# An antibody Fv against an SCP domain-containing protein

The target was an SCP domain-containing protein from Actinomycetota: MYCGVNVLRGAFRLASVRGNGPLNRSSLLKVNAVRRCGFSHTPCGMSFMATFRRAGYLPARALGENLAWGQAELGSPLQTLAAWLESPPHRANLLSGRWRDLGIAVQQGRIFGHDDVSLWVMEFGRR

The starting Fv, with each chain numbered sequentially, was: VH: DVQLQESGPGLVKPSQSLSLTCSVTGYSITSAAVWNWIRQFPGNKLEWMGYIDGDGVTLYNPSLKNRVSITRDTSKNQFFLKLNSVTAEDTARYYCTRNYSHSSYWGQGTLVTVSA VL: DIVMTQSQKFMSTSVGDRVSITCKASQNIGSYLAWYQQKPGQSPKLLIYSASNRYTGVPDRFTGSGSGTDFTLTINNMKSEDLADYFCQQPYSDTTTFGAGTKLELK

In silico complex, binder last:
């Protein structure tokens, strides 16, 4: 997934984003909450920023997030990126020059009442 | 259906503490959600006071942190507001609410008047 | 704290009108904004979450738009039951904040 994002950004002549430990932790906290509480940027009633704060990423100048889930091949890294590129707000996050940092997490299994689901959280940031 | 009901004294004297109870039915307060206290002043301004989540973790509005505490009794499925050292500026309608991913349930609210 | 500004406290309108209520955030909050409706004697009710998604049971005539700092709630074909106070709210930060509200009134 990291390589795919930076290949995509390079094709659009954007600077690469760097993998970031705190954003990976934030993404993991978010994907666990989304799995438990439903598909939302504010799962379980938490604020959008809550996982970024808990993970130690804040303060930040800018934050962004893409969420997706899909069954079988539709949940693959490549298909997930393709789906985000076809969605204007998700594409805007992938191709924004605002970010320096990237975090990624995925959960696989029976999710939202469906078998063979991949649930993705991708988080963007600039400190 | 989730229902929330506020209860407590409607009149509190200045310098005393305001104590309210939110009784919750149809959903466990230990389940994943955020349980808030929000007040509405004369003139309709809304202020979030704080929450307790399903794990018992609290967070308070920094403007109130020295005066406010939120607790719960999981066996009664209730959570509580305590606001210390009240003044007339604390006169408001107090709501308890439950926030979940795409939903927000509000009680009917209870009016608390702070007056000598 | 993130300040939410609703510049119009009152708006006069007529049944059948298209009404737009604005909300401005003091910083970029993405699309993490909610709209609430409060009728006299009632608690606030959620209308719109995530800037543009209608909550369950909300009529199609309510639409939310905007991102970043500028947000709009639009009521198409205004009905008498839509006369209420409208509040924006940001769930972006841990300290959630509300706009001061906009009251819709009949001309």
């Amino acid at each position: 997934m990291y390589c795919g994002v930076n290949v995509l950004r390079g094709a659009f002549r954007l600077a690469s984003v760097r993998g970031n430990g705190p954003l990976n932790r934030s993404s993991l906290l978010k994907v666990n909450a989304v799995r438990r509480c439903g598909f939302s940027h504010t799962p379980c009633g938490m604020s959008f920023m809550a996982t970024f704060r808990r993970a130690g990423y804040l303060p930040a100048r800018a934050l962004g997030e893409n969420l997706a889930w899909g069954q079988a091949e539709l949940g693959s890294p490549l298909q997930t990126l393709a789906a985000w590129l076809e969605s204007p707000p998700h594409r805007a996050n992938l191709l924004s020059g605002r970010w320096r940092d990237l975090g990624i997490a995925v959960q696989q299994g029976r999710i939202f009442g469906h078998d063979d689901v991949s649930l993705w959280v991708m988080e963007f940031g600039r400190r | 259906d989730v229902q929330l009901q506020e209860s407590g004294p409607g009149l509190v004297k200045p310098s005393q503490s305001l104590s309210l109870t939110c009784s919750v039915t149809g959903y466990s307060i230990t389940s994943a959600a955020v349980w808030n206290w929000i007040r509405q002043f004369p003139g309709n301004k809304l202020e979030w006071m704080g929450y307790i989540d399903g794990d018992g973790v609290t967070l308070y509005n920094p403007s109130l942190k020295n005066r406010v505490s939120i607790t719960r009794d999981t066996s009664k499925n209730q959570f509580f507001l305590k606001l210390n050292s009240v003044t007339a500026e604390d006169t408001a309608r107090y709501y308890c609410t439950r926030n979940y991913s795409h939903s927000s349930y509000w009680g009917q609210g209870t009016l608390v008047t702070v007056s000598a | 704290d993130i300040v939410m500004t609703q510049s119009q406290k009152f708006m006069s309108t007529s049944v059948g009108d298209r009404v737009s209520i604005t909300c401005k955030a003091s910083q970029n909050i993405g699309s993490y904004l909610a709209w609430y409706q409060q009728k006299p004697g009632q608690s606030p009710k959620l209308l719109i979450y995530s800037a543009s998604n209608r909550y369950t049971g909300v009529p199609d005539r309510f639409t939310g738009s905007g991102s970043g700092t500028d947000f709009t709630l639009t009521i198409n074909n205004m009905k008498s039951e839509d006369l209420a106070d409208y509040f924006c709210q940001q769930p972006y930060s841990d300290t959630t904040t509300f706009g001061a509200g906009t009251k819709l009134e009949l001309k």

All structures and binding outcomes here were computed, and none was tested experimentally.

## Light-chain loops and heavy-chain CDR3

The first candidate carried light-chain P91I, in CDR3, where the proline made a backbone-to-backbone hydrogen bond with target F48. It was predicted to bind about as tightly as the starting design, which remained the reference. Isoleucine kept the bond and added packing against target T42, apparently too little to matter.

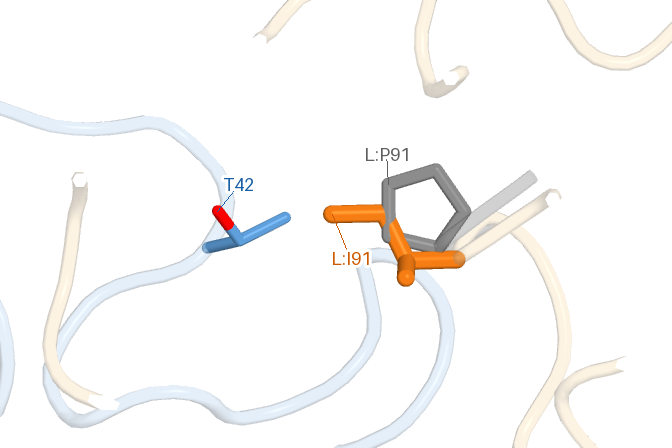
Light-chain P91I beside target T42, with the old side chain gray, the new one orange and target residues blue. The close-ups each come from a single predicted structure, whose polar contacts are dashed; the text goes by what most predictions agree on, which may be fewer bonds.

Heavy-chain N99D+H102Q altered CDR3, where N99 grazed target C44 and G45, and H102 hydrogen-bonded to the target's F39 backbone and lay against its S40. The predicted outcome was essentially no change in affinity. Aspartate remained peripheral, and glutamine kept the F39 bond. Packing on S40 disappeared, perhaps offset by a new hydrogen bond to it from the heavy-chain S101 backbone.

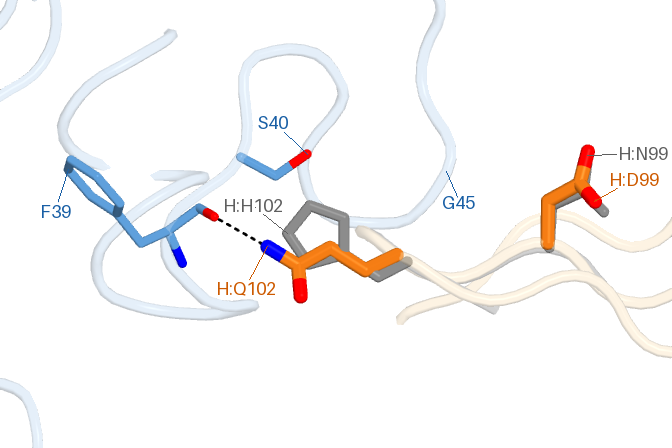
Heavy-chain N99D+H102Q with target F39, S40 and G45.

Light-chain Y32F+Y92F removed the hydroxyls from Y32, which rested on target H41 and F48 from CDR1, and Y92, which met target F48 and M49 through packing and backbone hydrogen bonds. Modelled binding was about unchanged. Those contacts survived and F32 also reached target T42, suggesting that the hydroxyls contributed little.

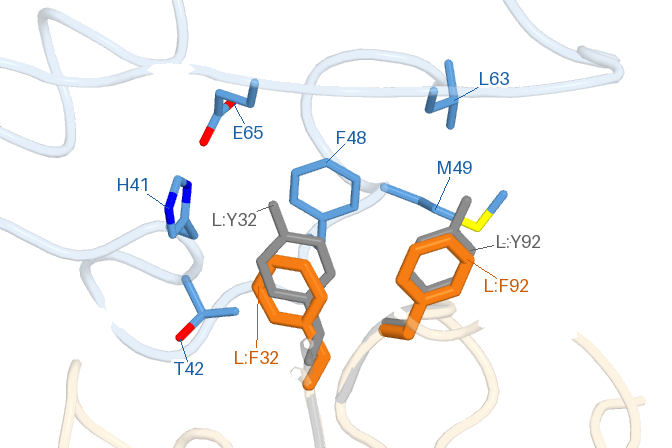
Light-chain Y32F+Y92F around target H41, T42, F48 and M49.

Light-chain Y32H+Y92T replaced the same tyrosines flanking target F48. This candidate was predicted to bind far less tightly, and no reliable pose emerged. Smaller, more polar side chains probably covered the hydrophobic F48 and M49 poorly, although neither substitution could be blamed individually.

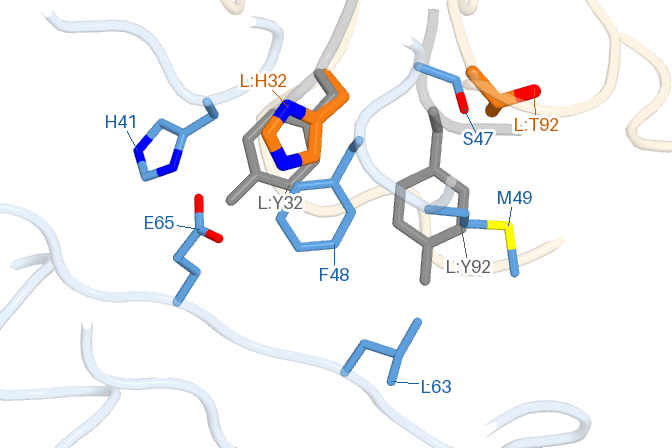
Light-chain Y32H+Y92T overlaid on the reference pose, near target H41, F48 and M49.

## Around the target's C37–F48 stretch

Light-chain P91Y+T96R changed the proline bonded to target F48 and a CDR3 threonine with no lasting target contact. The prediction was a gain of affinity, and this candidate became the reference.

Y91 kept the backbone bond and leaned on target T42, while R96 hydrogen-bonded to the target's G45 backbone. Light-chain Y32 also reached T42, and heavy-chain L59 met target R53. Arginine's long, hydrogen-donating side chain suits an exposed loop backbone. Since isoleucine at 91 had touched T42 without benefit, R96 was a plausible contributor, but the two substitutions were not separated.

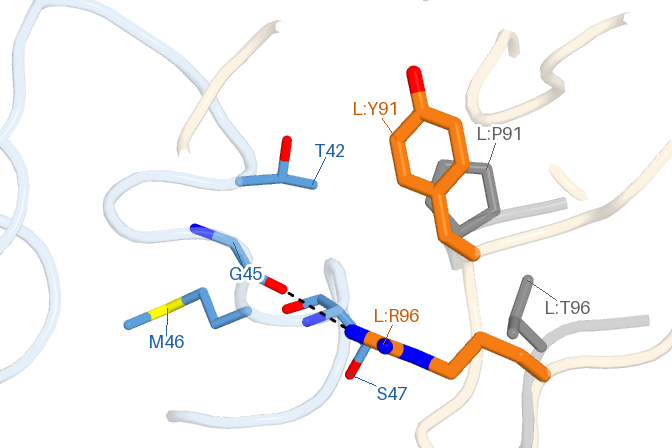
Light-chain P91Y+T96R beside target T42, G45, M46 and S47.

Heavy-chain Y100F altered a CDR3 ring lying against target C37 and C44. Computed binding stayed about level. Phenylalanine held the same contacts, consistent with nonpolar packing on the cysteines that needed no hydroxyl.

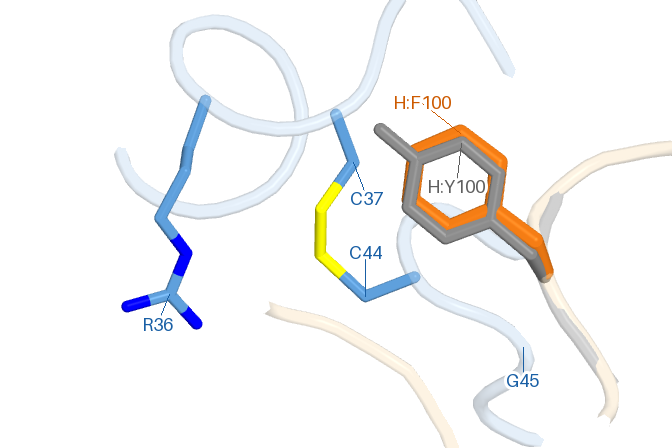
Heavy-chain Y100F with target R36, C37, C44 and G45.

The next candidate combined heavy-chain S101K + light-chain Y91S. S101 had hydrogen-bonded to the backbone of target C37 and C44, and Y91 had covered target T42 while bonding to F48. The pair was expected to bind much less tightly.

Lysine kept the C37 bond and packed on target C37 and G38, but lost C44. Serine gave up T42, and neighboring light-chain Y92 lost its backbone bond to F48. A crowding lysine, a loosened light-chain loop or both could have been responsible.

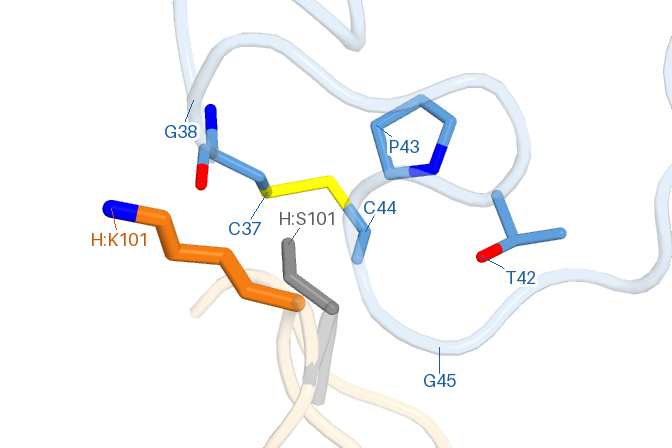
Heavy-chain S101K near target C37, G38 and C44.

Light-chain Y32A+R96K removed the ring over target H41, T42 and F48 and changed the arginine bonded to target G45. A large loss of affinity was predicted, with no dependable pose. Alanine could hardly replace the ring's surface, and lysine, though still positive, lacks arginine's reach and bonding geometry. Their separate effects remained unknown.

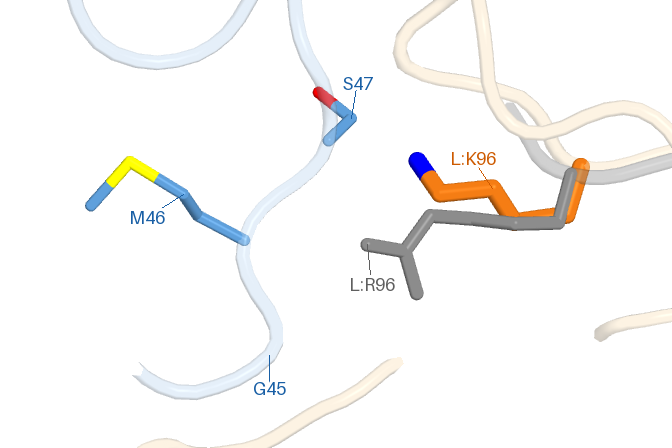
Light-chain R96K overlaid on the reference pose, beside target G45, M46 and S47.

## The flanks of the site

Light-chain G30K added a side chain at a CDR1 position without steady target contact. Predicted binding was little changed, and the glycine was retained. Lysine touched target F48 and hydrogen-bonded to the target's L63 backbone, while heavy-chain S101 lost its bond to target C44. The gains and the loss may have cancelled.

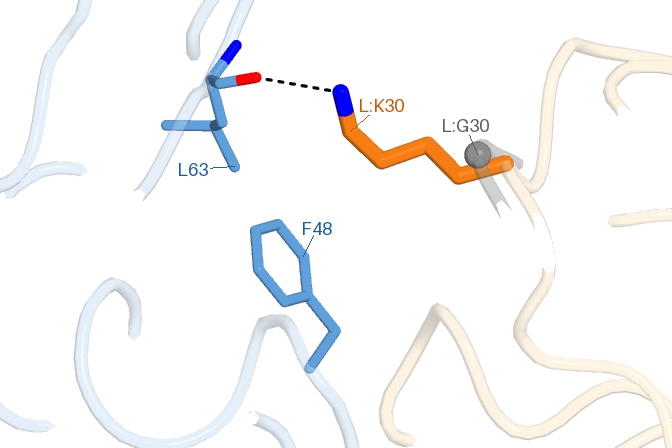
Light-chain G30K with target F48 and L63.

Heavy-chain L59Y replaced a CDR2 leucine resting against target R53. Following this substitution, the binder was predicted to bind more tightly, and it became the reference.

Tyrosine also packed on R53, and a flat ring plausibly suited arginine's planar, charged end better than leucine did. Light-chain D94 traded its packing on R53 for packing on target A50 and gained a backbone bond to target S47. Heavy-chain S101 again lost its C44 bond, which therefore appeared dispensable.

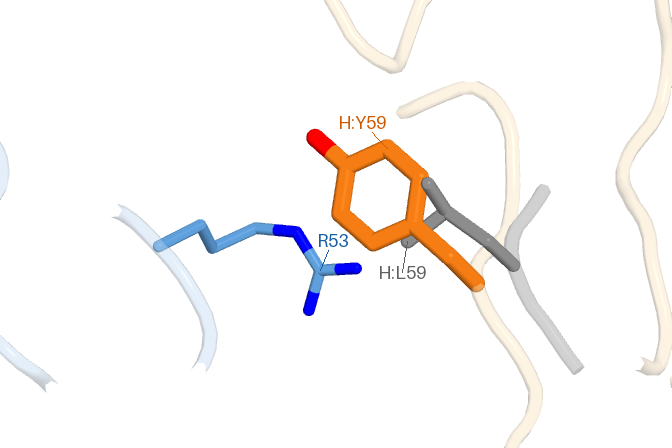
Heavy-chain L59Y against target R53.

Heavy-chain S101Y + light-chain Y32Q changed the serine bonded to the target's C37 backbone and the ring over its H41, T42 and F48. The computed outcome was a steep drop in affinity. Y101 lay against target G38 and S40 without the C37 bond, and Q32 retained only F48. Either loss might explain the result, which came despite renewed packing of light-chain D94 on target R53.

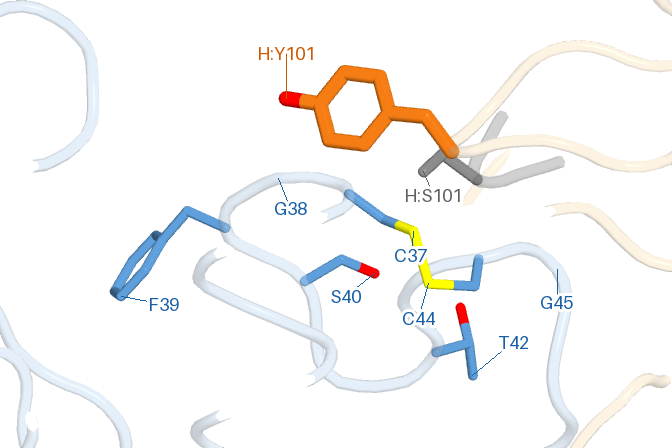
Heavy-chain S101Y near target C37, G38 and S40.

## The arginine-bearing helix and neighboring F48

In heavy-chain Y51W + light-chain D94Y, both original residues engaged target R53, Y51 by a hydrogen bond and D94 by a salt bridge. D94 also bonded to target S47 and touched A50. Modelled binding was greatly reduced, and the complex could not be placed with confidence. Removing the negative charge and Y51's hydroxyl while adding bulk probably left R53 poorly partnered.

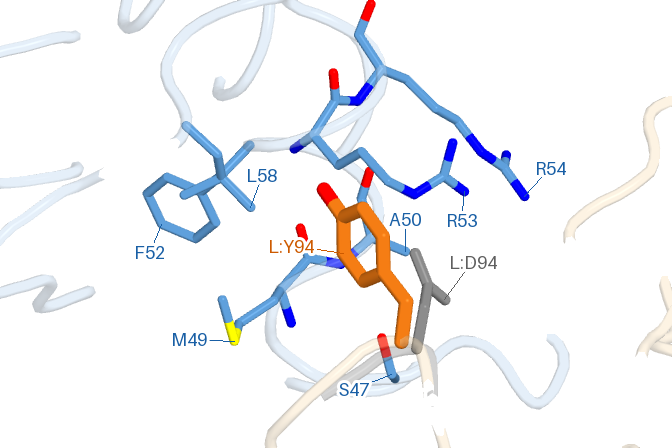
Light-chain D94Y overlaid on the reference pose, near target S47, A50 and R53.

Light-chain Y32F, now alone, revisited the ring on target H41, T42 and F48. This candidate was predicted to bind about as tightly as the reference. The packing persisted, again pointing to the ring as the useful feature.

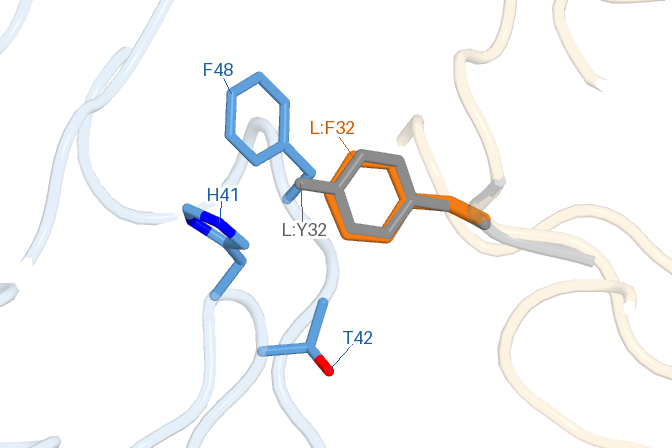
Light-chain Y32F with target H41, T42 and F48.

Light-chain S31E+D94E changed a CDR1 serine with no persistent contact and lengthened the acid paired with target R53. The predicted outcome was higher affinity, and this became the reference.

E94 kept the salt bridge, the side-chain bond to target S47 and the contact with A50. It lost the backbone bond to S47 but added packing on R53, while light-chain R96 settled against S47. The longer acid may have fitted better. E31 still made no steady contact, although an electrostatic contribution could not be excluded.

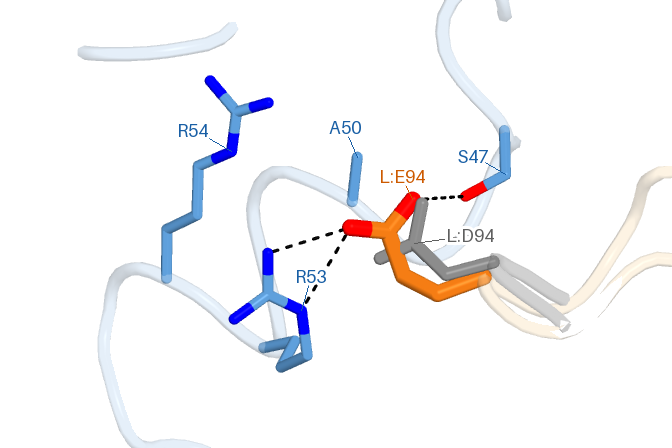
Light-chain D94E with target S47, A50, R53 and R54.

Heavy-chain V57I enlarged a CDR2 valine that only brushed target R54. Computed binding was essentially unchanged, so valine stayed. Isoleucine did pack on R54, but a small nonpolar addition beside a charged residue apparently offered little.

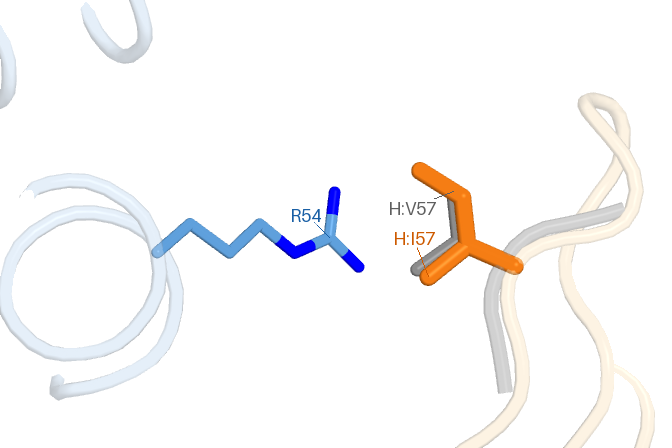
Heavy-chain V57I beside target R54.

Light-chain Y32K+E94W replaced both the ring on target H41, T42 and F48 and the acid engaging target S47, A50 and R53. The candidate was predicted to bind far more weakly, and it had no trustworthy pose. Lysine offered no ring and tryptophan no negative charge, so either side of the interface may have failed.

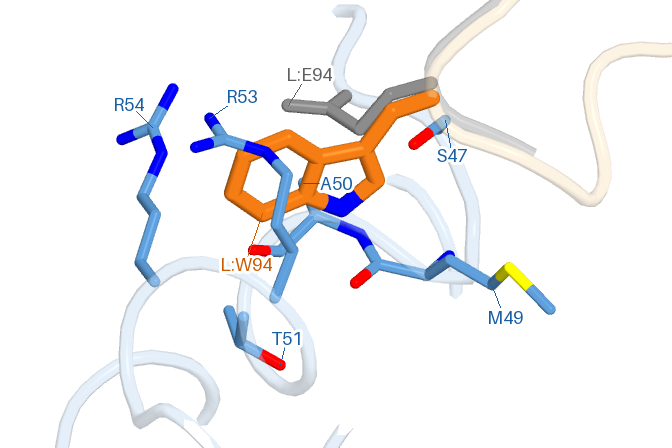
Light-chain E94W overlaid on the reference pose, near target S47, A50 and R53.

## The interface as a whole

The best design carried heavy-chain L59Y and light-chain S31E+P91Y+D94E+T96R. It had a confidently modelled interface and was predicted to bind far better than the starting Fv.

Its sequence was: VH: DVQLQESGPGLVKPSQSLSLTCSVTGYSITSAAVWNWIRQFPGNKLEWMGYIDGDGVTYYNPSLKNRVSITRDTSKNQFFLKLNSVTAEDTARYYCTRNYSHSSYWGQGTLVTVSA VL: DIVMTQSQKFMSTSVGDRVSITCKASQNIGEYLAWYQQKPGQSPKLLIYSASNRYTGVPDRFTGSGSGTDFTLTINNMKSEDLADYFCQQYYSETRTFGAGTKLELK

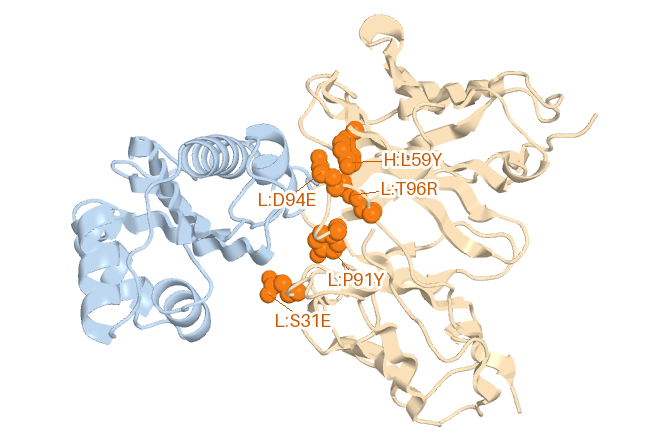
The final complex, with the target pale blue, the binder pale orange and the substituted side chains as orange spheres.

The predictions favored aromatic cover for the target's H41, T42, F48 and M49, with tyrosine or phenylalanine at light-chain 32 and 92, and backbone hydrogen bonds from light-chain 91 and 92. Either ring also served at heavy-chain 100, over target C37 and C44. Light-chain Y91 and R96, favored as a pair, reached target T42 and G45.

At target R53, the predictions favored a ring at heavy-chain 59 and an acid at light-chain 94, where glutamate arrived together with E31. Heavy-chain D53 and D55 formed further salt bridges with target R54 and R36, respectively, although neither was varied.

The changes to avoid were small or polar replacements for the ring at light-chain 32, aromatics in place of the acid at light-chain 94, and large residues at heavy-chain 101. Each accompanied large predicted losses, though always alongside another substitution. Extra contacts at the rim, from light-chain 30 or heavy-chain 57, brought no clear predicted benefit.